Our target was a Roadblock/LAMTOR2 domain-containing protein from Simonsiella muelleri.

Target sequence: MSRFPKAIDILSQIQELEGAIIFNFSTKEILGKITREIDLTAVVDILSTTVKHHQNLICELELLDMIEQTLITSNSYYHITYIVPQFDNVAVHAVVSRYTMLPYTIKMLEDAVYSMR

Starting antibody Fv: VH: QVQLVQSGAEVKKPGASVKVSCRASGYDLEYYQHSWVRQAPGQGLEWMGWIISAVDMTDYSQKLQGRVTMTTDTSTNTVYMELRTLQSDDTAVYYCARLTPQSKDVDYDLNKDVWGQGTTVTVSS VL: DVVMTQSPLSLPVTLGQPASISCRSSQSLRINERKSRLNWFQQGPGQSPRRLIYKASRRLSGVPDRFSGSGSGTDFTLKISRVEAEDVGVYYCMQDLHRPYTFGGGTKVEIK

Modelled complex:
């Protein structure tokens, strides 16, 4: 059972979702996941490193700012990472088909992140 | 368990409107996509539209655009379908359904499809 | 709207024999090289519809393994390896890639 069952419930309703993972990017602990066509377990190390590099970029630029989300658009997918602000070092990563309505996907991801407690 | 329970049969005259209710139990409907499908006597399934309450989104079949409205009431966990300007060829059984995206790692009740029992709407002069 | 065309419209079969139903889409349903968003539904007499297959070839939980789906892109097939009496009913394909979603016209399977 996931540590965040409400978040998993919300994420699982995204029609075009292909995979999602809730993880601690410091320890690399997996806190929840959804697997459809893509299993993100094997890439949690890479995802964690990526989040740390983005945080380091903000720090090096001295912007006095925080990462909320990142979006990588590929030919077939959106790759979206949300930082979960109510927990130290927790993020959600989702891979969704480019056929999704992106505002719909973003709203669902935000609500899932907000539901974590 | 999870289920969808629809309102009872209705008889309407041409030109009237009908509003069919579909009450969800065993889950909160807010983030699920709920679809409406109808079937005229002796005919095939016709997809009418869907609604996702959490993102305030609907999508309707082109044939019904302008005559159909789908809404939700989260306080009663109920989905509604209203069809206006009824004609005799709107006589059908109307189904609501939760057609759930299939995932590994998710409980069966969150994964399974759920269908209402159907609501017969008869339009006759 | 995407038009879904099924054949045959009526399929009388003998118990224990195979059955095959075709579905063609007016637009590609492919999400990638391997997967298409095509569903198959079954409706028994007097019953609500029931989904059997999603993503062209994947069975939902509780669906007997005598049902199988195949195809990609625009051409799809549902097969029943050995028809049983409980398989009588109407079978519909449905696409859920392009909005709005659309059903095929149905294929009635009956015992001859």
């Amino acid at each position: 059972m996931s540590r965040f069952p409400k978040a998993i419930d919300i994420l699982s309703q995204i029609q075009e979702l292909e995979g999602a993972i809730i993880f601690n990017f410091s320890t690399k602990e997996i806190l929840g996941k959804i697997t459809r066509e893509i299993d993100l377990t094997a890439v949690v190390d890479i995802l964690s490193t990526t989040v740390k590099h983005h945080q380091n970029l903000i720090c090096e630029l001295e912007l006095l700012d925080m990462i909320e989300q990142t979006l990588i658009t590929s030919n077939s997918y959106y790759h979206i990472t949300y930082i979960v602000p109510q927990f130290d070092n927790v993020a959600v990563h989702a891979v969704v088909s480019r056929y999704t309505m992106l505002p719909y996907t973003i709203k669902m991801l935000e609500d899932a992140v907000y539901s974590m407690r | 368990q999870v289920q969808l329970v629809q309102s009872g049969a209705e008889v309407k005259k041409p030109g009237a409107s009908v509003k069919v209710s579909c009450r969800a139990s065993g889950y909160d409907l807010e983030y699920y996509q709920h679809s409406w499908v109808r079937q005229a006597p002796g005919q095939g399934l016709e997809w009418m539209g869907w609604i996702i309450s959490a993102v305030d989104m609907t999508d309707y079949s082109q044939k019904l655009q302008g005559r159909v409205t789908m809404t939700t009431d989260t306080s009663t966990n109920t989905v509604y379908m209203e069809l206006r300007t009824l004609q005799s060829d709107d006589t059908a059984v109307y189904y609501c359904a939760r057609l759930t995206p299939q995932s590994k790692d998710v409980d069966y009740d969150l994964n399974k499809d759920v269908w209402g029992q159907g609501t017969t709407v008869t339009v006759s002069s | 709207d995407v038009v879904m065309t099924q054949s045959p419209l009526s399929l009388p079969v003998t118990l224990g024999q195979p059955a095959s139903i075709s579905c063609r889409s007016s637009q590609s349903l492919r999400i990638n090289e391997r997967k298409s968003r095509l569903n198959w539904f079954q409706q028994g007499p007097g019953q609500s519809p029931r989904r059997l297959i999603y993503k062209a070839s994947r069975r939902l939980s509780g669906v007997p393994d005598r049902f199988s789906g195949s195809g990609s892109g625009t051409d799809f097939t549902l097969k029943i390896s050995r028809v049983e009496a409980e398989d009588v009913g109407v079978y519909y394909c449905m696409q859920d890639l392009h909005r709005p979603y659309t059903f095929g016209g149905g294929t009635k399977v009956e015992i001859k």

Every structure and binding effect I describe was predicted by a model, and none was measured in an experiment.

Let's begin with L:L97I in CDR-L3, where L: and H: mark the antibody's light and heavy chains, each numbered sequentially. The leucine rested against target Y99. Predicted binding was essentially unchanged, so the starting design stayed. Isoleucine met the same tyrosine, suggesting that either hydrophobic shape could cover the ring.

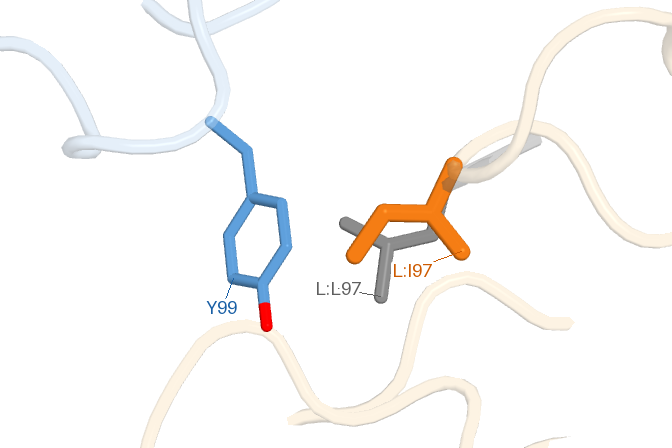
Here is L:L97I beside target Y99, with the old side chain gray, the new one orange and the target blue. Here and below, any dashes link polar atoms that lie close in one sampled model; only those that persist from model to model count as bonds in the text.

Next came H:V55P in CDR-H2, where valine lay against Y104, K107 and M108 on a target helix. This design was predicted to bind worse, and valine stayed. Proline kept those neighbors, while elsewhere H:Q33 lost target Q15 and L:R37 gained a salt bridge to target E16. The local contacts didn't explain the loss, though proline's rigid backbone may have strained the loop.

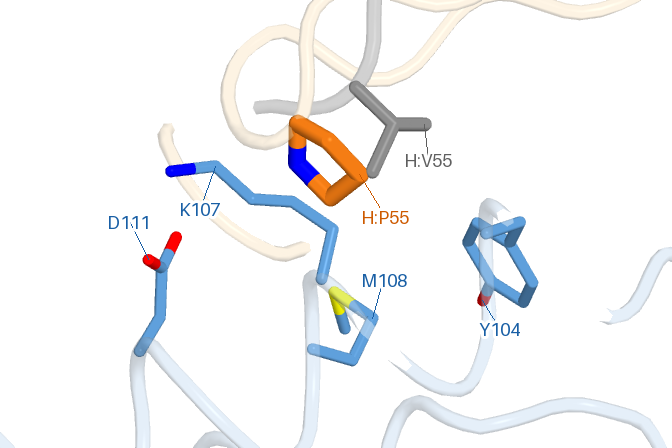
H:V55P is shown with target Y104, K107, M108 and D111.

H:L29F changed a CDR-H1 leucine that had no lasting contact with the target. The design was predicted to bind about as well as the start and was set aside. Phenylalanine didn't engage the target either, and the contacts gained and lost elsewhere may have balanced out.

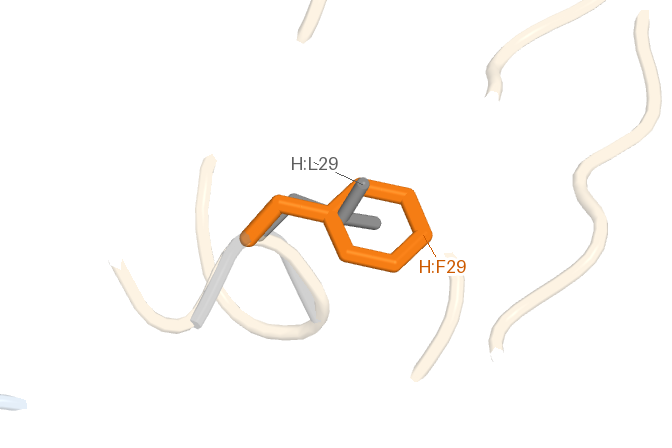
H:L29F appears with no target residue close enough to draw.

In the same loop, H:Y31D replaced a tyrosine that nestled against target I10, M108 and D111 and hydrogen-bonded to D111. This was expected to be a far weaker binder, and it was dropped. The model found no reliable placement for the antibody, so I can't give you new contacts. Plausibly, aspartate left a hydrophobic patch uncovered and brought a negative charge near target D111.

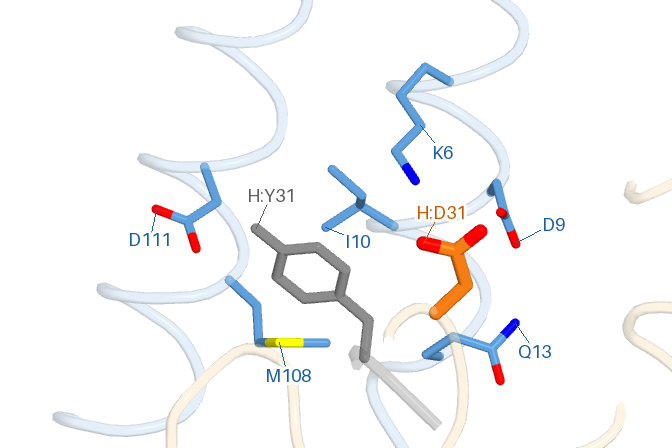
H:Y31D is overlaid on the earlier design's pose, among target K6, D9, I10, Q13, M108 and D111.

What about H:P101E in CDR-H3? The proline touched target Q13, Q15 and R36. Predicted binding hardly moved, and proline stayed. Glutamate formed a salt bridge and a backbone hydrogen bond with target R36, but it gave up both glutamines, and H:S103 lost its own hydrogen bond to that arginine. It looked like an even trade.

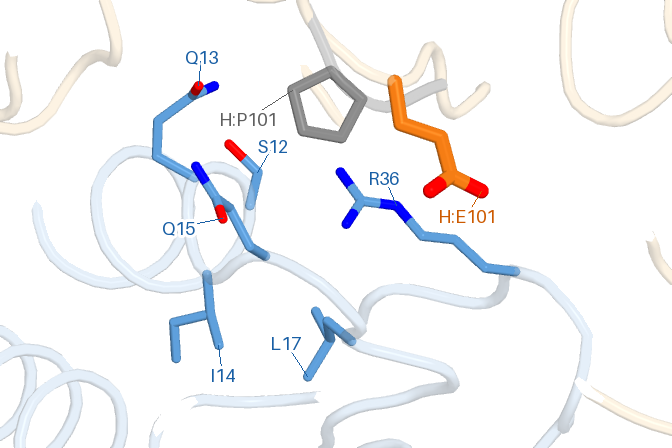
H:P101E is drawn with target S12, Q13, I14, Q15, L17 and R36.

Back in CDR-H1, H:Q33R replaced a glutamine that leaned on target Q15. The design was predicted to bind better and became the best design so far. Arginine kept that contact, formed a salt bridge with target E16 and hydrogen-bonded to target Y104. Its length and positive charge probably suited a site offering both an acid and a hydroxyl. Among other shifts, H:E30 paired with target K6, while H:K104 lost a backbone hydrogen bond to target T35.

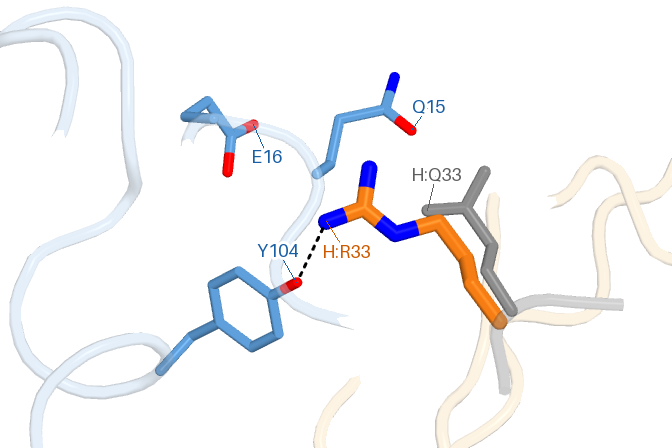
H:Q33R is shown beside target Q15, E16 and Y104.

On that background came two mutations together, H:S103D in CDR-H3 and L:I31L in CDR-L1. The serine by then only grazed target I34, T35 and R36, and the isoleucine just brushed target E18, E37 and Y77. Predicted binding was improved, and both were carried forward. Aspartate settled against target R36, a complementary charge, while leucine fitted against target E18, S76, Y77, S97 and Y99. Branching farther from the backbone may have helped leucine reach the tyrosines, but neither mutation was tried alone, so we can't divide the credit.

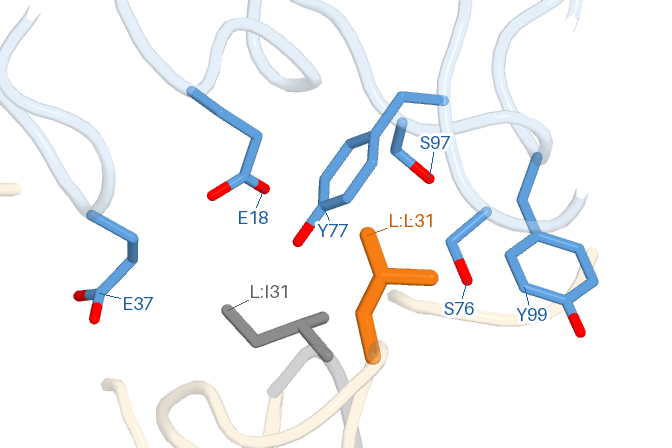
L:I31L is drawn among target E18, E37, S76, Y77, S97 and Y99.

H:I52V then trimmed a CDR-H2 isoleucine that touched target Y104. The result was predicted to bind more tightly, making it the best design so far. Valine still touched that tyrosine, and now H:R33 and H:V55 pressed against it too. My reading is that the smaller side chain let its neighbors close around the ring.

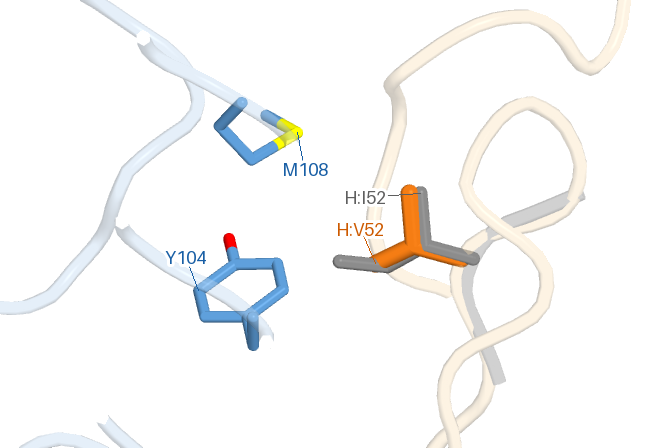
H:I52V appears with target Y104 and M108.

Another design paired H:N111A in CDR-H3 with L:L31K. The asparagine scarcely reached target Q13, while the leucine occupied the patch around target Y77 and Y99. Together they were expected to hurt binding, and neither was kept. Alanine made no stable contact, and lysine retained only a glancing touch on target Y99. Elsewhere, H:E30 came near the like-charged target D9. Losing the leucine's packing seemed the likeliest cause, although the pair left that unproven.

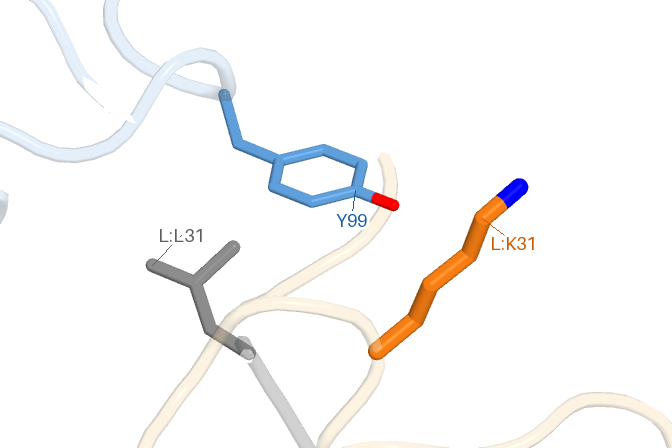
L:L31K is shown near target Y99, with the old binder overlaid on the new pose.

L:D96N removed a charge from CDR-L3, where aspartate made only faint contact with target Q15. Predicted binding was about the same, so aspartate remained. Asparagine was just as peripheral, which probably explained the indifference. Meanwhile, L:R37 gained a salt bridge to target E18, and H:R33 slipped off target Q15.

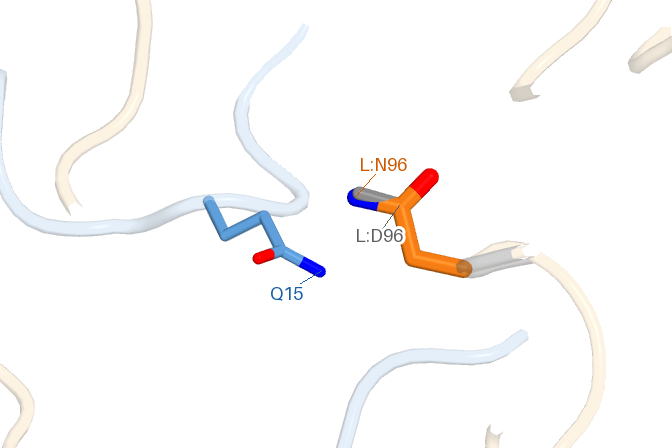
Here is L:D96N beside target Q15.

In CDR-L1, L:K35R exchanged a lysine that lay against target E37. This was expected neither to help nor to hurt appreciably, and it wasn't adopted. Arginine added a salt bridge and a backbone hydrogen bond to that glutamate. Perhaps those bonds only repaid the cost of taking polar groups away from water.

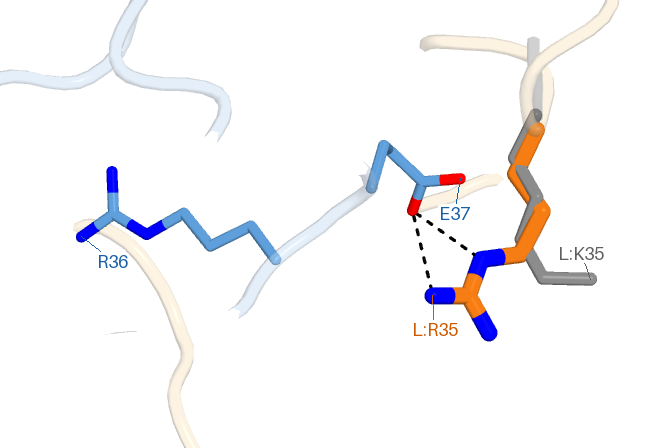
L:K35R is drawn with target R36 and E37.

Now consider H:Y31F with L:R37M. In the best design so far, the tyrosine contacted target I10, Q13, M108 and D111, with its hydrogen bond to D111, and the CDR-L1 arginine skimmed target Q15. The pair was predicted to bind far more weakly and was discarded. Phenylalanine kept the packing but lost the hydrogen bond, and methionine had no persistent contact. Elsewhere, H:V55 lost target Y104, and L:L31 lost target S76 and Y77. An important role for the tyrosine's hydroxyl would fit both this result and H:Y31D, but the light-chain mutation could also have been responsible.

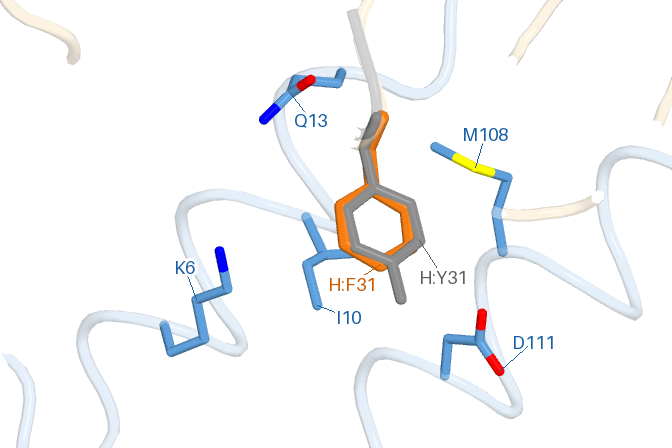
H:Y31F appears among target K6, I10, Q13, M108 and D111.

H:T100Y put a large ring into CDR-H3, where threonine had hardly touched target Q13. Predicted binding stayed roughly level, and threonine was retained. Tyrosine lay against that glutamine and hydrogen-bonded to target S12, but H:Y31 lost target Q13 and H:R33 lost target Q15. The ring apparently redistributed contacts without a net benefit.

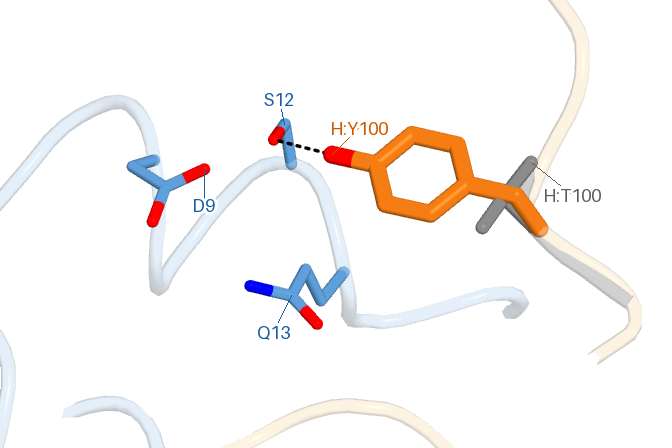
H:T100Y is shown with target D9, S12 and Q13.

H:W50M came together with L:N32I. The CDR-H2 tryptophan covered target M101 and Y104, and the CDR-L1 asparagine sat against target S76 and Y77. Predicted binding was reduced, and both were left behind. Isoleucine kept the asparagine's partners, whereas methionine lost target Y104 and only grazed M101. L:L31 also lost target E18. I suspect the missing aromatic surface, though no design separated the two mutations.

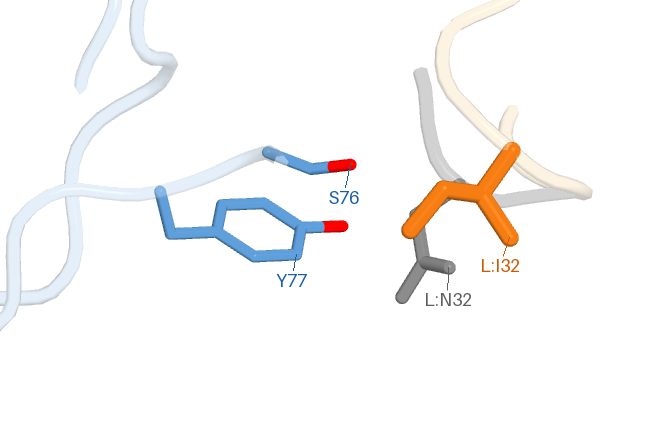
L:N32I is drawn beside target S76 and Y77.

So the best design overall carried H:Q33R, H:I52V, H:S103D and L:I31L, and it was expected to be a far stronger binder than the start.

Its sequence was: VH: QVQLVQSGAEVKKPGASVKVSCRASGYDLEYYRHSWVRQAPGQGLEWMGWIVSAVDMTDYSQKLQGRVTMTTDTSTNTVYMELRTLQSDDTAVYYCARLTPQDKDVDYDLNKDVWGQGTTVTVSS VL: DVVMTQSPLSLPVTLGQPASISCRSSQSLRLNERKSRLNWFQQGPGQSPRRLIYKASRRLSGVPDRFSGSGSGTDFTLKISRVEAEDVGVYYCMQDLHRPYTFGGGTKVEIK

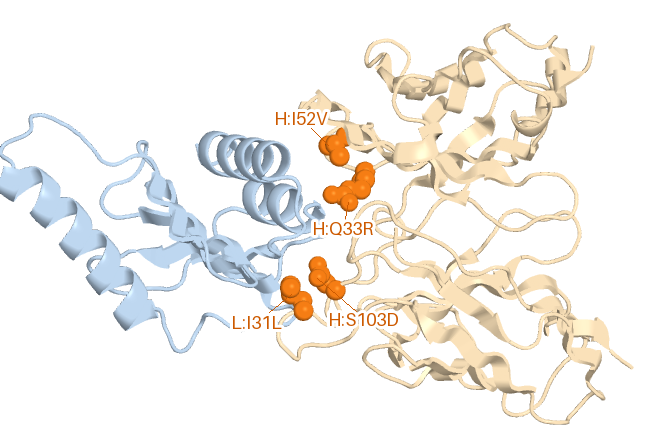
In the whole final complex, the target is pale blue, the binder pale orange, and the side chains changed from the start are orange spheres.

What, then, did this target want from a binder? Along its helices, the predictions favored tyrosine at H:31, with its ring against target I10 and M108 and a hydrogen bond to D111. Around target Y104, they favored a long, positive arginine at H:33 that also reached target E16, compact valines at H:52 and H:55, and probably a broad aromatic at H:50. As a pair, they favored leucine at L:31, against target Y77 and Y99, and an acid at H:103, which formed a salt bridge with target R36 in the final model.

They argued against aspartate at H:31 and proline at H:55. Less directly, because the mutations came in pairs, they warned against removing the hydroxyl at H:31 or the arginine at L:37, putting lysine at L:31, or shrinking H:50. And extra polar bonds from H:100, H:101 or L:35 brought no clear predicted gain, so judge each new contact together with what it displaces, whether that is a neighbor or water.